# Editing a nanobody against FlhE

The target was FlhE from Enterobacterales.

Target sequence: MSKPYLAGLLLISPWALAASGSWSSESFGGTMTRGQQSVKSKPLQSPSPLPPGARATTVHWKIKTDGLTPSGLRIRLCNAARCVRLAGWAGEMPLPAGIAPEGPFRFEYHASEAGTLRSPVTILSNQLTVSYHSSH

Starting nanobody, numbered sequentially along its chain: QVQLVESGGGLVQAGGSLRLSCAASGFTSRINFMYWYRQAPGKEREWVAAINLKDGDTEYADSVKGRFTISRDNAKNTVYLQMNSLKPEDTAVYYCYVLVDRDYWGQGTQVTVSA

Folding the sequences together gives this model.
């Protein structure tokens, strides 16, 4: 007599139900020569399509500069819809819900110092890593 | 480790042209950007041009836009700076620079533009 209940466990692969990943990109940031004017980087976006339903979780950034940090430096990371404020030339933070993870993103730089900066700042590169999660 | 070697400097008359080369060696697979800087006597080193080795995108300092062109040959791990319409103000030592986990500088190549 065979056992009437070998319930086959349906093994659902966790990665088939959820996907996590990240992408990284680098671009030129621009040159800050005047205060109270925004400088926008060239865009950064995922080099490949992301899984359907991917949502951003965190962002990491690293910005390389030449020149002194100006007074009242403000750094933002923006897509077409929204911006978030970044603290300093490098860091990590969670992204608000609803920000599309694939980009394009741009860094925006602003200094509160008025007029021509005493020391111009060249943003040699801005590196962005976006982490995401996709669950079905 | 990365090593950078510049070449192609020399003496040229105003209005002339030169082409500089920067060959990279060592752990070059991590190089994403290459930069040219220059330093004139008695002046601070200044950025001149940059190239993104992944997509070929370029940027230039205002003082050289339209006269200088940066380009790449990724198979040779080499970038070039084509300098046209040279002026005496372009006289400097030109340095190659790469941006990885830290700074790497070449030893420089002298460019002298005579009136």
């Amino acid at each position: 007599m065979s056992k009437p209940y070998l319930a086959g466990l349906l093994l659902i692969s966790p990665w088939a139900l959820a996907a996590s990943g990240s992408w990284s990109s680098e671009s030129f940031g621009g040159t800050m020569t005047r205060g109270q004017q925004s400088v926008k980087s060239k865009p950064l976006q995922s080099p490949s399509p992301l899984p359907p339903g991917a949502r951003a979780t965190t962002v990491h950034w690293k910005i390389k500069t030449d020149g002194l940090t100006p007074s009242g430096l403000r750094i933002r990371l923006c897509n077409a819809a929204r911006c978030v404020r970044l603290a300093g030339w490098a860091g990590e933070m969670p992204l608000p819900a609803g920000i599309a993870p694939e980009g394009p993103f741009r860094f925006e730089y602003h200094a509160s110092e008025a007029g021509t900066l005493r020391s111009p700042v060249t943003i040699l590169s801005n590196q962005l890593t976006v982490s995401y999660h996709s669950s079905h | 480790q990365v090593q950078l070697v510049e070449s192609g400097g020399g003496l040229v008359q105003a209005g002339g042209s030169l082409r500089l080369s920067c060959a990279a060696s060592g752990f070059t697979s991590r190089i994403n950007f290459m930069y040219w800087y220059r330093q004139a006597p008695g002046k601070e080193r200044e950025w001149v041009a940059a190239i993104n080795l992944k997509d070929g995108d370029t940027e230039y300092a205002d003082s050289v836009k339209g006269r200088f062109t940066i380009s790449r040959d990724n198979a040779k791990n080499t970038v070039y700076l084509q300098m046209n319409s040279l002026k005496p103000e372009d006289t400097a030592v030109y340095y190659c620079y790469v941006l990885v986990d830290r700074d790497y500088w070449g030893q420089g190549t002298q460019v002298t533009v005579s009136a």

Every structure and outcome described here was computed, and none was measured.

Step 1. The binder's alanine 50, in CDR2, was changed to serine, and predicted binding improved. Ala50 had rested against the target's Phe28, and Ser50 did the same. Serine added a hydroxyl while keeping the side chain small, but no new hydrogen bond appeared, so the contacts did not explain the gain. The Ser50 variant became the parent sequence.

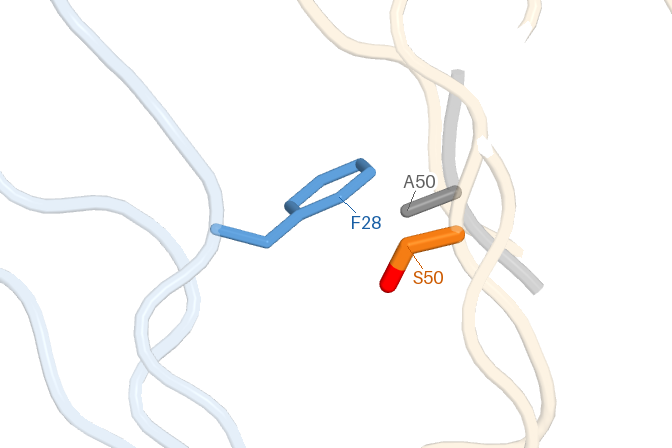
Binder alanine 50 to serine is shown beside target Phe28, with the old side chain in gray, the new one in orange and the target residue in blue. Throughout, dashed lines are the polar contacts of just the one model drawn; the text counts only contacts that most of the models share.

Step 2. In the binder's CDR1, the edit of phenylalanine 33 to leucine greatly reduced predicted binding. Phe33 had lain against the target's Glu26, Ser27, Phe28 and Ser125, whereas the leucine variant could not be placed reliably on FlhE. Leucine is also hydrophobic, which suggested that this patch needed the broad, flat face of a ring as well as a nonpolar surface. The parent sequence kept Phe33.

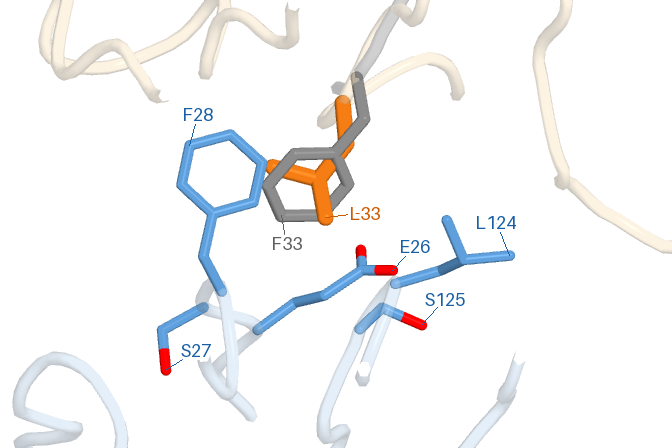
Binder phenylalanine 33 to leucine is shown with target Glu26, Ser27, Phe28, Leu124 and Ser125.

Step 3. Changing the binder's aspartate 57 to serine, in CDR2, reduced predicted binding sharply. Asp57 had touched the target's Phe28 and Lys42 and formed a salt bridge with the lysine. With serine, no dependable arrangement of the complex emerged. A short, neutral side chain cannot supply the negative charge that complements a lysine, and that loss was a likely cause. The edit was dropped.

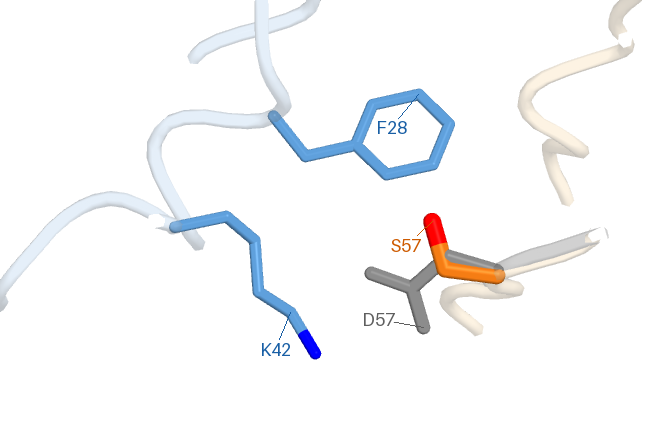
Binder aspartate 57 to serine is overlaid on the earlier design's pose, near target Phe28 and Lys42.

Step 4. Tyrosine 35 to lysine, in the binder's CDR1, left predicted binding much reduced. Tyr35 had both leaned on the target's Leu124 and hydrogen-bonded to its backbone. The lysine variant had no trustworthy binding geometry. A flexible, charged chain was probably a poor substitute for a rigid ring that could cover a leucine while holding a hydroxyl in place, and Tyr35 stayed.

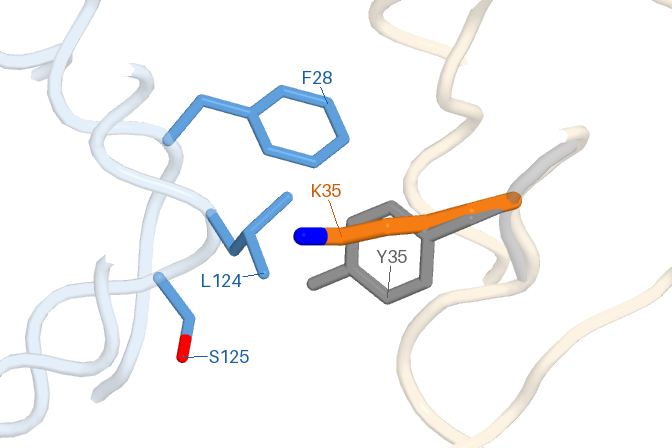
Binder tyrosine 35 to lysine is laid onto the earlier design's pose, with target Phe28, Leu124 and Ser125.

Step 5. The edit of serine 50 to glycine, in the binder's CDR2, improved predicted binding. Ser50 had sat against the target's Phe28, while Gly50, with no side chain, only grazed it. Less contact at one position therefore did not have to mean a poorer design. Glycine may have let the ring settle among neighboring binder residues, or allowed the backbone to adjust. Size alone could not be the whole explanation, since serine had done better than the smaller alanine. Gly50 was carried forward in the parent sequence.

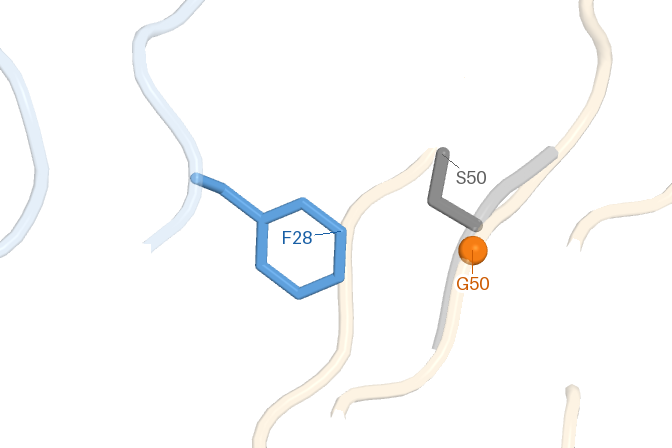
Binder serine 50 to glycine is shown next to target Phe28.

Step 6. When the binder's glycine 50 was changed to isoleucine, predicted binding was strongly reduced. Ile50 made fuller contact with the target's Phe28, but the interface shifted around it. The binder's Phe33 lost touch with target Phe28 and Ser125, and its Asn52 also parted from Phe28. Elsewhere, binder Arg45 gained a salt bridge to target Asp66, binder Trp47 reached Phe28, and binder Tyr97 met target Leu124. The branched side chain seemed to have disturbed the fit around Phe28 by more than these additions could repay. Gly50 was retained.

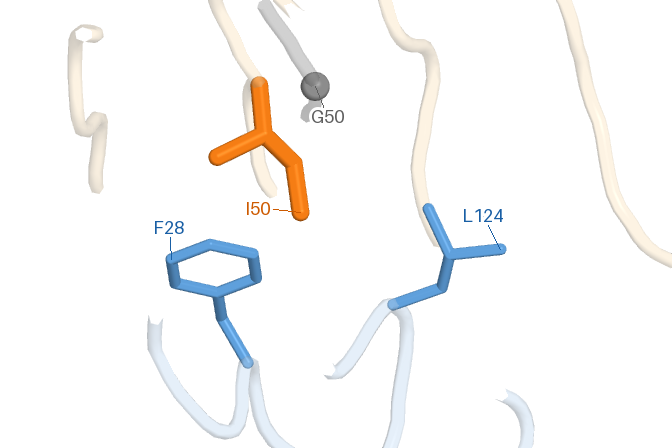
Binder glycine 50 to isoleucine is shown with target Phe28 and Leu124.

Step 7. Glutamate 59 to glycine, in the binder's CDR2, reduced predicted binding by a wide margin. Glu59 had lain alongside the target's Phe28 and formed a salt bridge with its Lys42. Glycine lost the bridge and hardly reached the ring. The binder's Asn52 and Asp57 also came away from Phe28, and its Thr58 lost a backbone hydrogen bond to Lys42. Glu59 thus appeared to help hold this stretch of CDR2 against the target, and it remained in the parent sequence.

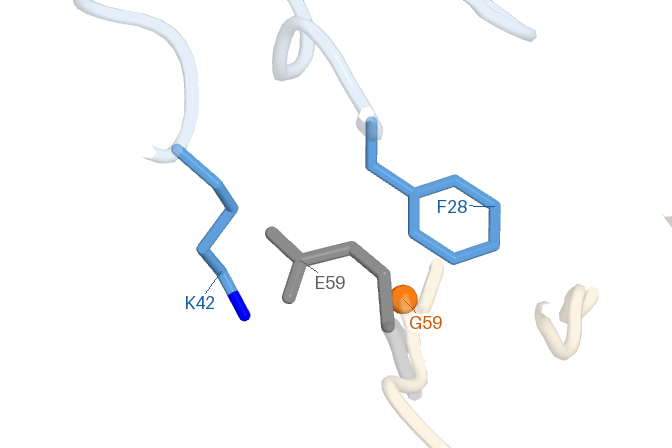
Binder glutamate 59 to glycine is shown with target Phe28 and Lys42.

Step 8. The binder's asparagine 52, also in CDR2, was changed to phenylalanine, and predicted binding was greatly reduced. Asn52 had contacted the target's Phe28 and made a hydrogen bond to the backbone of its Glu26. Phe52 touched both residues, but its ring could not make that bond. The lost polar link, the extra bulk or both may have been responsible. The edit was not kept.

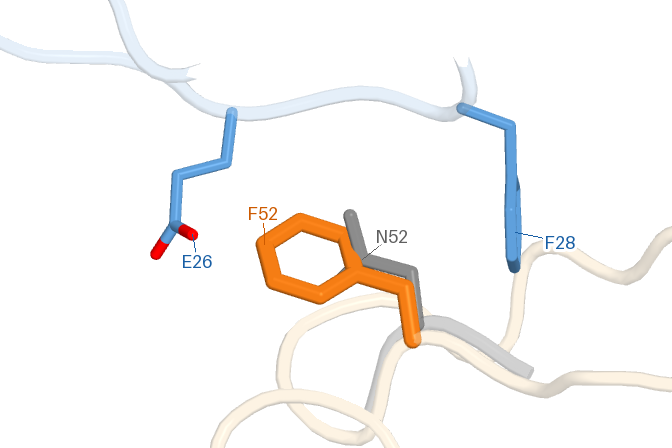
Binder asparagine 52 to phenylalanine is shown beside target Glu26 and Phe28.

Step 9. With the binder's glycine 50 changed to arginine, predicted binding was severely reduced. Glycine had only brushed the target's Phe28, and the arginine variant gave no reliable complex to inspect. Taken with the isoleucine result, this suggested little room for a large side chain here, and placing a charge in that space may have added to the cost. The parent sequence still carried Gly50.

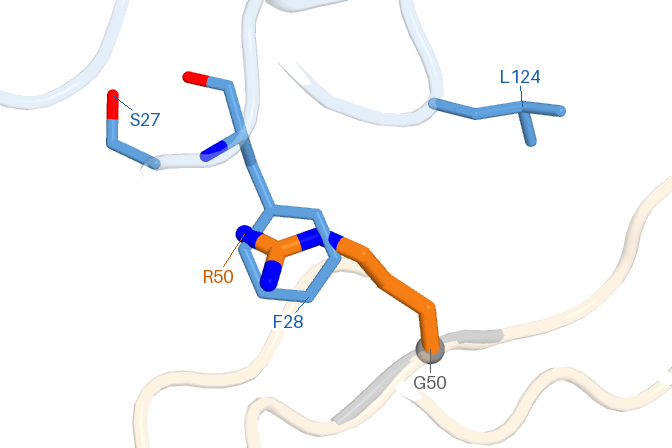
Binder glycine 50 to arginine is superimposed on the earlier design's pose, with target Ser27, Phe28 and Leu124.

Step 10. Editing the binder's phenylalanine 33 to alanine brought a large reduction in predicted binding. The ring had spanned the target's Glu26, Ser27, Phe28 and Ser125, and without it the nanobody's position became uncertain. Alanine's methyl group could presumably cover very little of that surface, even less than leucine could. Phe33 stayed in place.

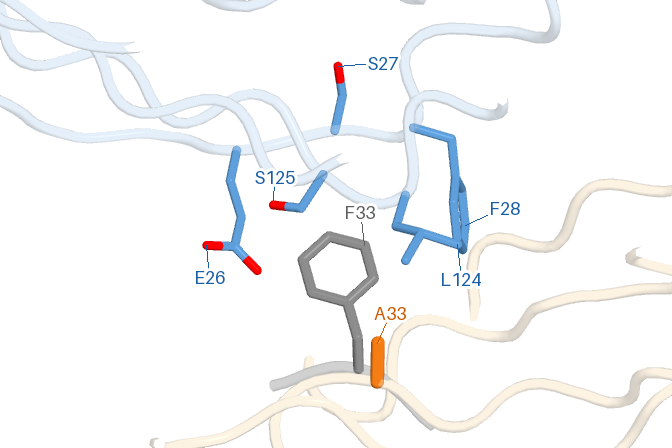
Binder phenylalanine 33 to alanine is shown among target Glu26, Ser27, Phe28, Leu124 and Ser125.

Step 11. The binder's tyrosine 35 was changed to arginine, which heavily reduced predicted binding. Where tyrosine had engaged the target's Leu124 through close contact and a backbone hydrogen bond, arginine yielded no convincing placement. Arginine has a flat end and can donate hydrogen bonds, but like lysine it is flexible and positively charged, which probably suited the nonpolar leucine poorly. The parent sequence was left as it was.

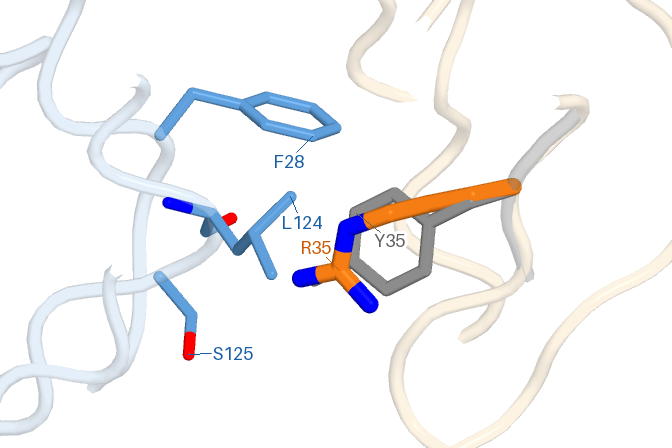
Binder tyrosine 35 to arginine is overlaid on the earlier design's pose, near target Phe28, Leu124 and Ser125.

Step 12. Glutamate 59 to arginine, in the binder's CDR2, greatly reduced predicted binding. Glu59 had contacted the target's Phe28 and paired with its Lys42, but the variant could not be positioned with confidence. Reversing the charge would have exchanged attraction to the lysine for repulsion. Together with the glycine result, this pointed to a need for an acidic side chain here, and Glu59 was kept.

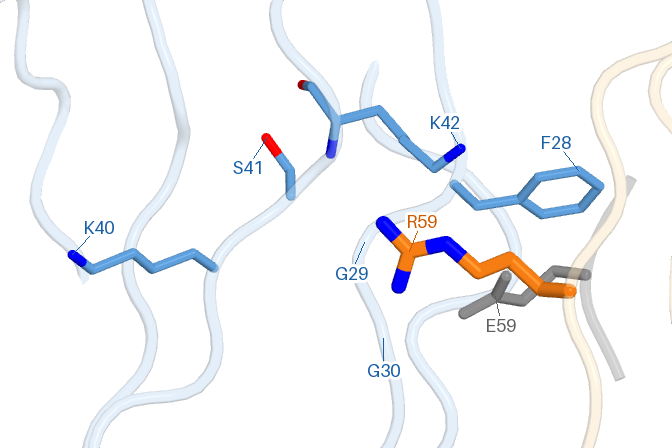
Binder glutamate 59 to arginine is shown with target Phe28, Gly29, Gly30, Lys40, Ser41 and Lys42.

Step 13. After the edit of tyrosine 35 to asparagine in the binder, predicted binding was much reduced. Asn35 scarcely reached the target's Leu124 and made no hydrogen bond to its backbone, while the binder's Asp57 lost contact with target Phe28. Because asparagine is neutral, positive charge could not account for all the losses at this position. What lysine, arginine and asparagine all lacked was tyrosine's combination of an aromatic ring and a hydroxyl at its tip, which seemed the better explanation. Tyr35 remained.

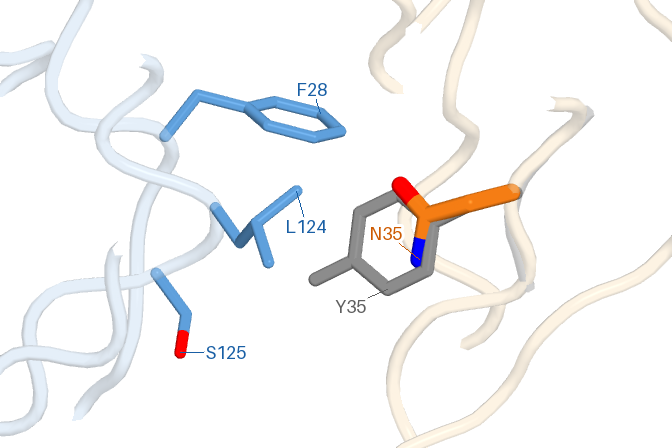
Binder tyrosine 35 to asparagine is shown beside target Phe28, Leu124 and Ser125.

Step 14. Changing the binder's phenylalanine 33 to valine reduced predicted binding steeply. In place of the ring's fit against the target's Glu26, Ser27, Phe28 and Ser125, there was no well-defined complex. Valine, leucine and alanine are all nonpolar, yet none could stand in for phenylalanine, supporting the inference that the ring's size and shape mattered. The edit was discarded.

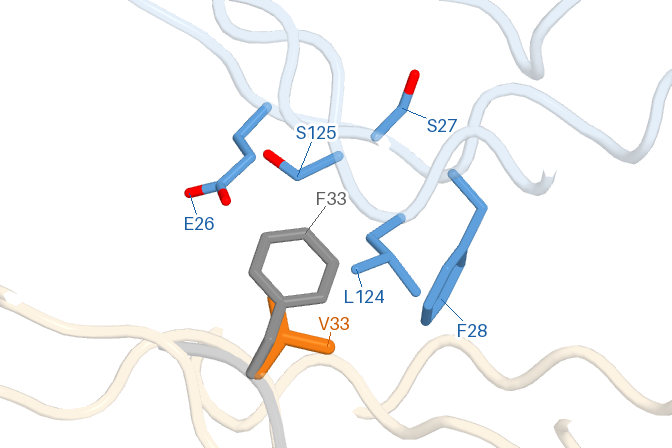
Binder phenylalanine 33 to valine is shown with target Glu26, Ser27, Phe28, Leu124 and Ser125.

Step 15. In the binder's CDR3, leucine 99 to glutamine left predicted binding essentially unchanged. Leu99 had rested against the target's Lys64, and Gln99 preserved that contact while adding a backbone hydrogen bond to the same residue. The new bond brought no evident benefit, perhaps because polar groups give up bonds to water when they pair at an interface. The parent sequence kept Leu99.

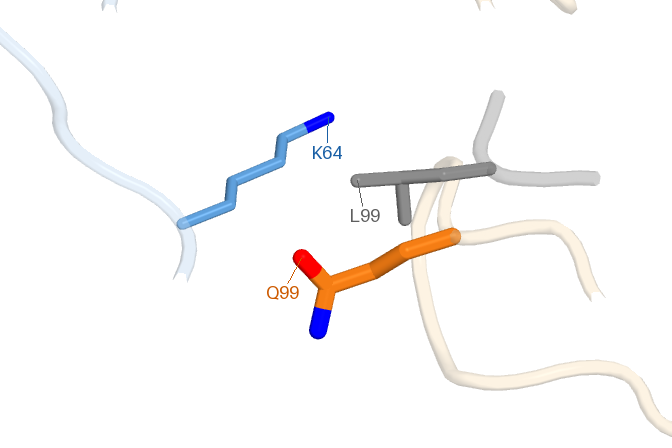
Binder leucine 99 to glutamine is shown next to target Lys64.

The best design overall was the one made in step 5: QVQLVESGGGLVQAGGSLRLSCAASGFTSRINFMYWYRQAPGKEREWVAGINLKDGDTEYADSVKGRFTISRDNAKNTVYLQMNSLKPEDTAVYYCYVLVDRDYWGQGTQVTVSA

It differed from the start only by alanine 50 to glycine, reached by way of serine. Its predicted binding was greatly improved over that of the starting nanobody, although confidence in the modelled interface was moderate.

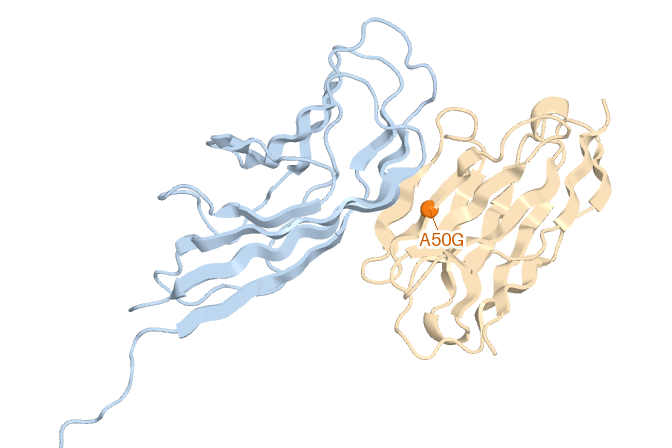
The whole final complex is shown with the target in pale blue, the binder in pale orange and the site of alanine 50 to glycine marked by orange spheres.

The predictions favored a binder that surrounded the target's Phe28 without crowding it. The binder's Phe33, Asn52, Asp57 and Glu59 all met that ring, while position 50 did best as glycine and far worse as isoleucine or arginine. In CDR1, they favored aromatic side chains: phenylalanine at 33 across the target's Glu26 to Phe28 and Ser125, and tyrosine at 35 to cover target Leu124 and bond to its backbone. In CDR2, they favored a compact polar residue at 52 to reach the backbone of target Glu26, and acidic residues at both 57 and 59 to pair with target Lys42.

Other contacts in the final model were never tested by an edit: binder Asn32 with target Glu26, binder Thr58 with target Lys42, and, from the binder's framework, Tyr37 with target Asp66 and Trp47 with target Thr122 and Leu124. Binder position 99 accepted either leucine or glutamine. The changes the predictions argued against were bulk at 50 or 52, loss of the ring at 33 or 35, and loss of the negative charge at 57 or 59.